Side-chain replacements in a nanobody designed against the NF-X1 R3H domain

The target was the R3H domain of the human transcriptional repressor NF-X1: LKFVSDVEKEMETLVEAVNKGKNSKKSHSFPPMNRDHRRIIHDLAQVYGLESVSYDSEPKRNVVVTAIR

The starting binder was a nanobody of 124 residues: QLQLVESGGGLVQAGGSLRLSCTASGRAFNMGWFRQGPGKEREFVASIDWNGDLTYYADSVKGRFTISRDNAKNTLYLQMNSLKSEDTAVYYCAKLLLLFILLGGRALLGGLVWGKGTRVTVSS

Co-folded model of the target and the binder:
């Protein structure tokens, strides 16, 4: 519950930053987390129209999301 | 703090139509409508994602109600047609997590922001 709420809040912030600001591109790096949580981030990013890429190997593997206007 | 204010409620005869509005004080992203009839629990009515691409309706209103939005005005709408006495309720606008929409708008999760409601009474 709190995890999804926090993730969506970050994604909304990212979308707003590129839509209202002068920046055409902005990224957010989530902390390392398990595969199930990373999958949730990827799925949410797709619907928000954000690029999402996982980096590193376990246990340091994280997701970076990017908004591009 | 995000604030939501509903308007457009009133008294209407069965078979009639009414349009509800909800004005947000800022970008609210995913949103929806809920209602609470006399002596009943609050129930989901309709939801829409921030782009307007994903919409969901409760079975009891499908085909009669239409959710829409105007993001330039930070405003959410609910067009209610073919109204029935069962539609009598206080209608609430809410900010939703996208997850709630993907689960059909049923989630009690996610720290939603709620309006104070607008009353709709459907008379015979």
């Amino acid at each position: 519950l709190k995890f999804v709420s926090d993730v969506e809040k970050e994604m909304e912030t990212l979308v707003e930053a590129v839509n209202k600001g002068k920046n055409s591109k902005k990224s957010h790096s989530f902390p390392p987390m398990n595969r199930d949580h990373r999958r949730i981030i990827h799925d949410l990013a797709q619907v928000y129209g954000l690029e999402s890429v996982s980096y590193d190997s376990e246990p340091k593997r994280n997701v970076v999301v990017t908004a591009i206007r | 703090q995000l604030q939501l204010v509903e308007s457009g409620g009133g008294l209407v005869q069965a078979g009639g139509s009414l349009r509800l509005s909800c004005t947000a004080s800022g970008r609210a992203f995913n949103m929806g409508w809920f209602r609470q009839g006399p002596g009943k629990e609050r129930e989901f009515v309709a939801s829409i994602d921030w782009n307007g691409d994903l919409t969901y309706y409760a079975d009891s209103v499908k085909g009669r109600f239409t959710i829409s939005r105007d993001n330039a005005k930070n405003t959410l709408y609910l067009q209610m047609n073919s109204l029935k006495s069962e539609d009598t309720a206080v209608y609430y606008c809410a900010k939703l997590l996208l997850l709630f929409i993907l689960l059909g708008g049923r989630a009690l999760l996610g720290g939603l922001v709620w309006g104070k409601g607008t009353r709709v009474t459907v008379s015979s």

Residues are numbered sequentially along each chain, not by an antibody scheme. Every structure and outcome here was computed, and none comes from a measurement.

The site was mostly helical, with the target's acidic Glu8, Glu12 and Glu16 beside a hydrophobic patch of Val15, Leu44, Val47 and Tyr48. The binder's Phe29 lay against target Glu12 and Val15, its Asn30 hydrogen-bonded to Tyr48, and its Trp50 covered Val15 and Tyr48. At the base of the binder's CDR3 loop, Lys95 formed a salt bridge with target Glu12. Binder Leu97, Leu98, Leu99 and Leu109 added packing, and the backbones of Leu98 and Leu99 hydrogen-bonded to target Glu8.

The first variant, R27H+L97K, was a large predicted loss against the starting design. Binder Arg27 had only grazed target Glu16 and Asn19, while Leu97 had rested on target Ser5 and Glu8. With both replaced, the nanobody could not be placed reliably. A lysine near Glu8 looks attractive by charge, but any benefit was not evident in this pair.

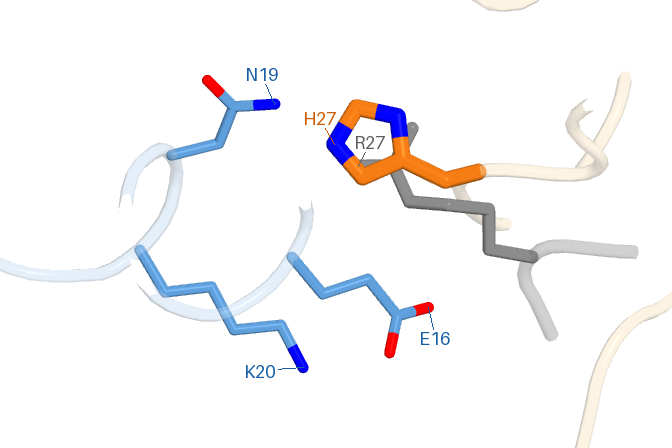
R27H near target Glu16, Asn19 and Lys20, with the old side chain in gray, the new one in orange and the target's residues in blue. Only one of the repeated predictions is pictured each time, with dashes for its possible hydrogen bonds; the text goes by what most predictions agree on, which may be fewer bonds.

F29N+L109V was expected to be a much weaker binder than the start. It shrank two side chains that touched the target, Phe29 on Glu12 and Val15 and Leu109 on Leu1, and no trustworthy binding mode remained. Lost packing was a plausible cause, though the two effects could not be separated.

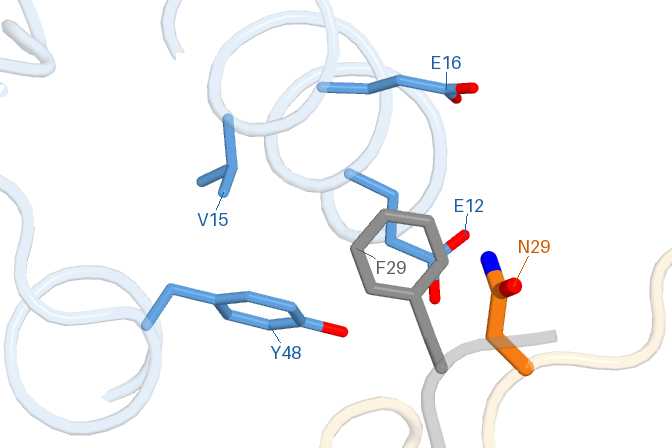
F29N beside target Glu12, Val15, Glu16 and Tyr48.

N30D+L109D was strongly disfavored by the calculation. Asn30 had hydrogen-bonded to target Tyr48 and Leu109 had covered target Leu1, but the variant's position was too uncertain to assign new contacts. Bringing two carboxylates toward a face already rich in glutamate probably caused repulsion.

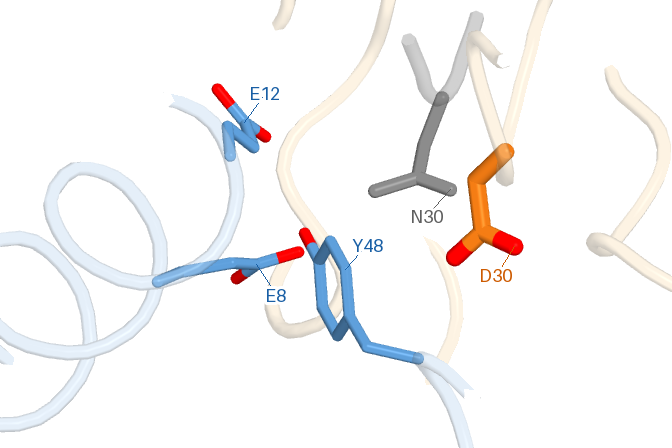
N30D with target Glu8, Glu12 and Tyr48.

R27D+N30Y was computed to be highly unfavorable. One replacement reversed a charge near target Glu16, and the other put a bulky ring where a small amide had bonded to target Tyr48. Repulsion or crowding might explain why the complex became ill defined.

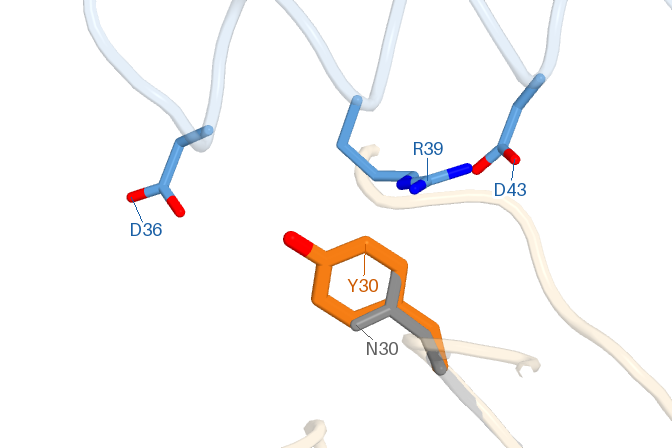
N30Y with target Asp36, Arg39 and Asp43, the old binder superimposed on the new pose.

F29H, on its own, gave a large predicted loss. Histidine keeps a flat ring, but a smaller and more polar one, and it apparently could not reproduce the packing of Phe29 on target Glu12 and Val15. The model offered no dependable arrangement to inspect.

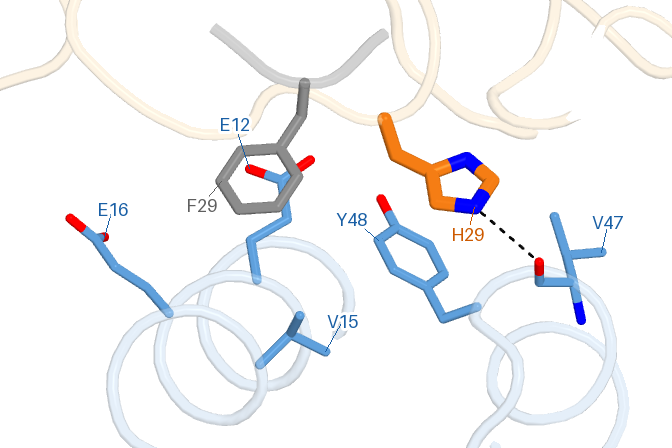
F29H among target Glu12, Val15, Glu16, Val47 and Tyr48.

The calculation strongly disfavored F29L as well. Leucine preserves the hydrophobic character of the side chain that had lain on target Glu12 and Val15, yet the docking again became uncertain. Hydrophobicity alone therefore seemed insufficient at this position.

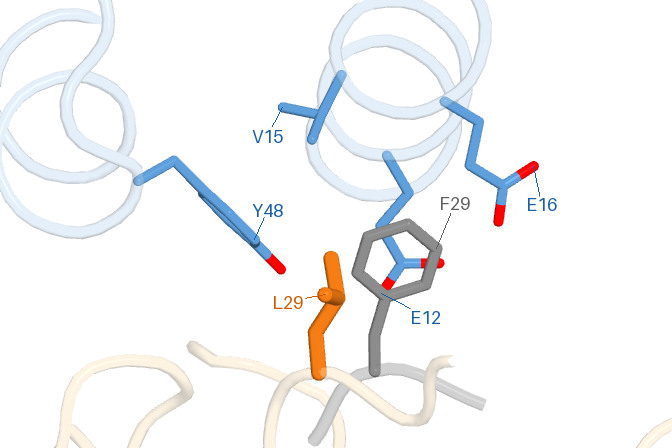
F29L facing target Glu12, Val15, Glu16 and Tyr48.

W50M was computed to be roughly neutral and was not kept. Methionine held on to target Tyr48 but no longer reached Val15. Target Tyr48 also lost its hydrogen bond with binder Asn30 and its packing with Leu98, while binder Phe29, Leu97 and Leu99 picked up target Glu16, Lys9 and Leu1, respectively. These shifts may simply have cancelled out.

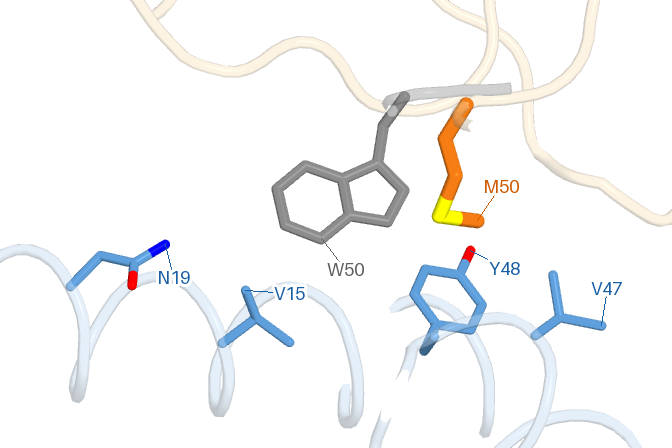
W50M with target Val15, Asn19, Val47 and Tyr48.

K95H+L97I was expected to bind far more weakly than the start. Histidine is shorter than lysine and mostly uncharged, so it is poorly equipped to keep the salt bridge to target Glu12. Isoleucine, meanwhile, changed the shape of the side chain that had rested on target Ser5 and Glu8. The salt bridge was a tempting explanation, but with two replacements and no reliable complex it remained a guess.

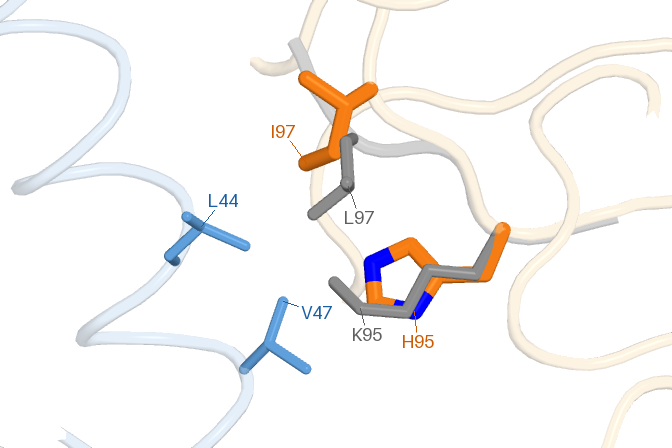
K95H and L97I with target Leu44 and Val47, the old binder overlaid on the new pose.

F29Q left the prediction essentially unchanged, so the start remained the best design so far. Gln29 only brushed target Glu12 and gave up Val15, but binder Ala28 now packed against both, and Asn30 gained a hydrogen bond to Glu12. The neighbors seemed to compensate for the missing ring. The contacts did not reveal why glutamine allowed this when histidine and leucine had not.

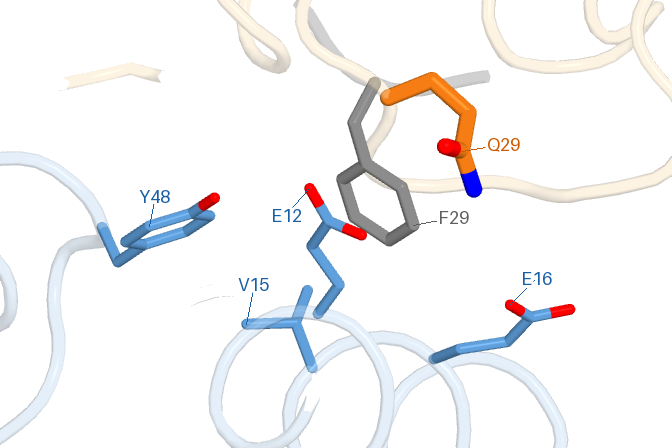
F29Q next to target Glu12, Val15, Glu16 and Tyr48.

L99K brought a large predicted loss. Leu99 had packed against target Val4 while its backbone bonded to target Glu8, and the lysine variant found no convincing placement. Despite the nearby acid, this side chain probably needed to be nonpolar to sit against the valine.

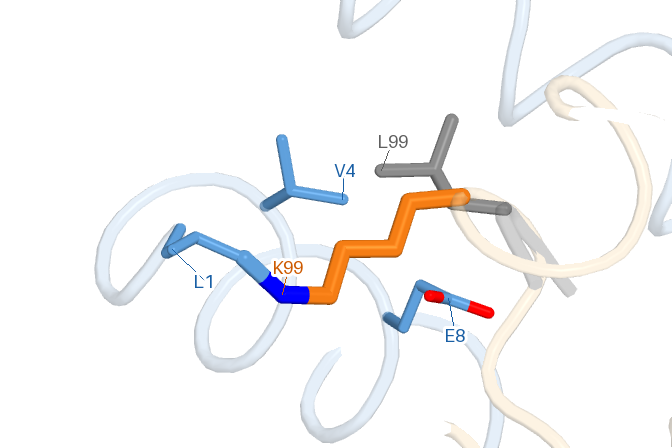
L99K beside target Leu1, Val4 and Glu8.

F29K+W50H was computed to be very unfavorable. Both original aromatic rings had touched target Val15, with Phe29 also on Glu12 and Trp50 on Tyr48. Making both positions more polar presumably removed too much cover from the hydrophobic patch, although the resulting model was too uncertain to confirm this.

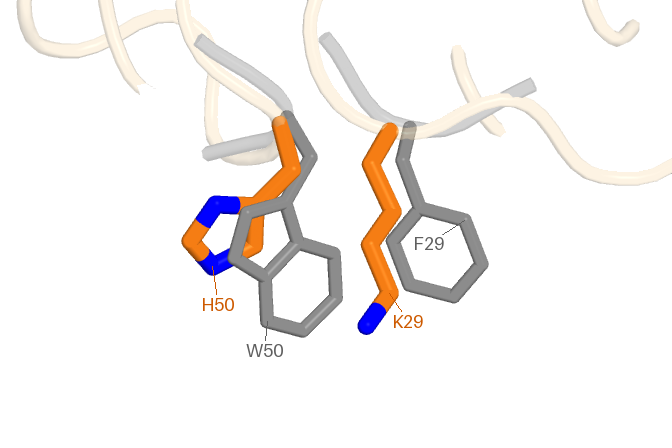
F29K and W50H, with the old binder superimposed on the new pose and no target residue near enough to draw.

D49T+L99I was a predicted gain and became the best design so far. Binder Asp49 had made no consistent contact, whereas Thr49 lightly touched target Val47. Ile99 kept both the packing on target Val4 and the backbone bond to Glu8. Elsewhere, binder Arg27 gained packing on target Val15 and Asn51 on Val47, while Leu98 lost target Tyr48. Removing a charge beside the hydrophobic patch may have helped, as may the shape of isoleucine, but neither replacement was tested alone.

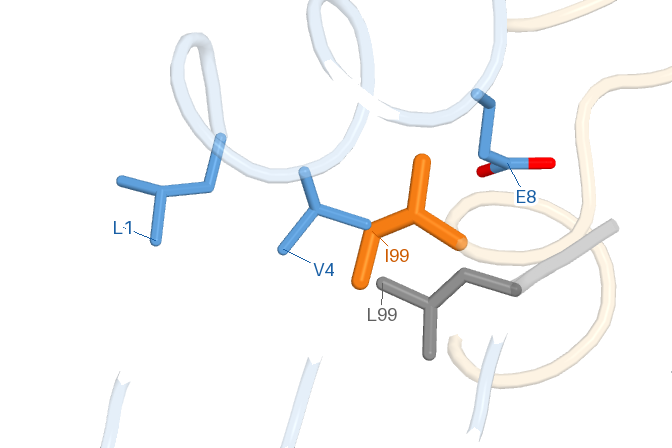
L99I with target Leu1, Val4 and Glu8.

Added to that design, F100D was slightly favored by the calculation and was carried forward. Neither phenylalanine nor aspartate at binder position 100 made lasting contact with the target, so the contacts did not explain this small gain.

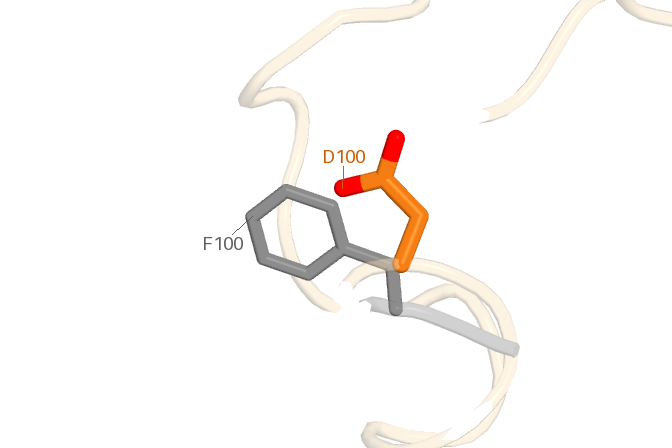
F100D, with no target residue close enough to be shown.

R27Y was expected to be a weaker binder than the best design so far and was dropped. By now Arg27 lay along target Val15, Glu16 and Asn19 and formed a salt bridge with Glu16, whereas Tyr27 made no persistent contact. Binder Phe29, Thr49 and Trp50 also lost their packing on target Tyr48, Val47 and Val15, respectively. In return, Trp50 hydrogen-bonded to the backbone of target Val47, Leu97 reached target Lys9 and Leu98 met Val47. That was not enough, suggesting that a long, positive side chain suited this acidic spot better than a neutral ring.

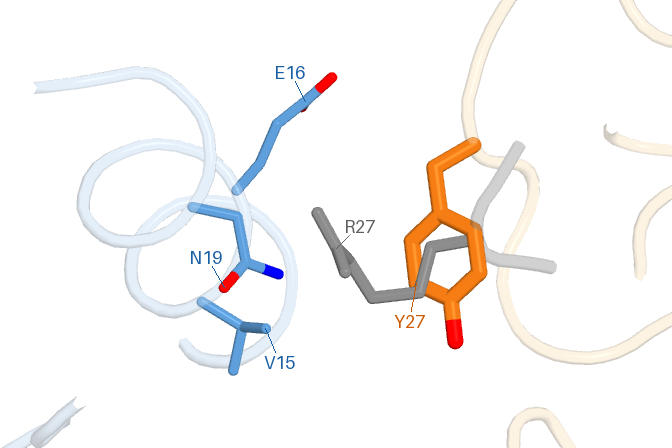
R27Y near target Val15, Glu16 and Asn19.

L98K was heavily disfavored against the same design. There, Leu98 had engaged the target through its backbone bond to Glu8, and with lysine the complex could no longer be modelled with confidence. Lysine could in principle make that bond too, so the trouble more likely came from a charge near target Leu44, Val47 and Tyr48, which this leucine had touched at the start.

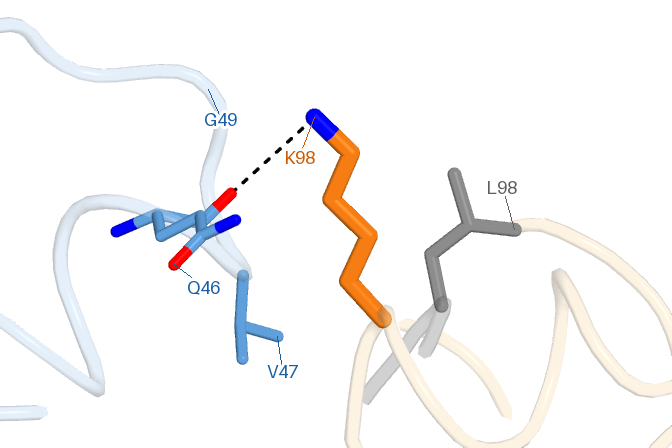
L98K with target Gln46, Val47 and Gly49, the old binder overlaid on the new pose.

W50Y was computed to be favorable and was kept. Trp50 had packed against target Val15 and Tyr48, while Tyr50 touched only Tyr48, so no added contact accounted for the gain. Methionine had also kept only Tyr48 and had been neutral, though in the starting background. A single aromatic ring may fit the target's tyrosine better than either alternative.

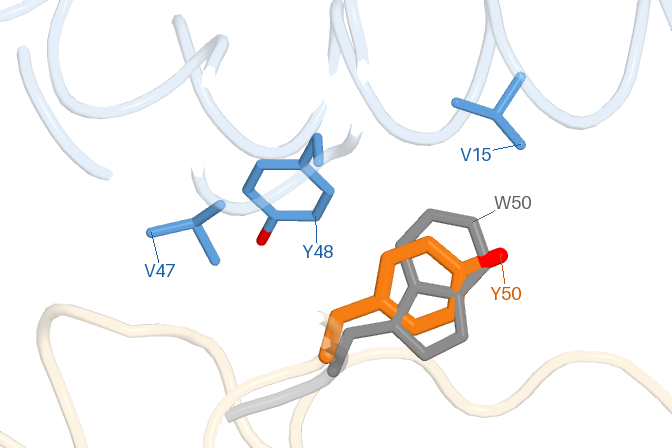
W50Y beside target Val15, Val47 and Tyr48.

The best design overall carried D49T+W50Y+L99I+F100D and was expected to be a much stronger binder than the start, with a confidently modelled interface: QLQLVESGGGLVQAGGSLRLSCTASGRAFNMGWFRQGPGKEREFVASITYNGDLTYYADSVKGRFTISRDNAKNTLYLQMNSLKSEDTAVYYCAKLLLIDILLGGRALLGGLVWGKGTRVTVSS

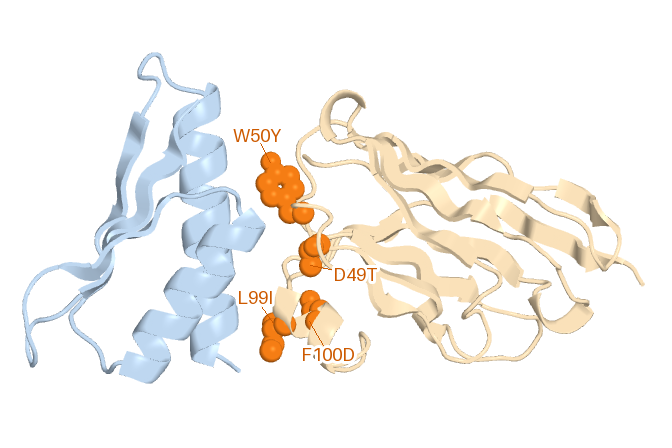
The whole final complex, with the target in pale blue, the binder in pale orange and the side chains that differ from the start as orange spheres.

For this target, the predictions favored a binder that paired with the glutamates while covering the hydrophobic surface beside them. Binder Arg27 and Lys95 supplied positive partners for target Glu16 and Glu12, whereas target Glu8 took its hydrogen bonds from the backbone at binder positions 98 and 99. The favored side chains along that stretch were aliphatic, with Leu97 on target Ser5 and Glu8, Leu98 on Leu44, and Ile99 on Leu1 and Val4.

Around target Val15 and Tyr48, the predictions favored phenylalanine at binder position 29, where glutamine was the only tolerated replacement tried, together with a hydrogen-bonding Asn30 and tyrosine at 50. Small, uncharged Thr49 and Asn51 of the binder packed against target Val47, and Asn51 also bonded to the backbones of Gln46 and Val47. The calculation argued against lysine at binder position 98 or 99, histidine or leucine at 29 and tyrosine at 27 and, less certainly because they came in pairs, against new acids facing the target's glutamates.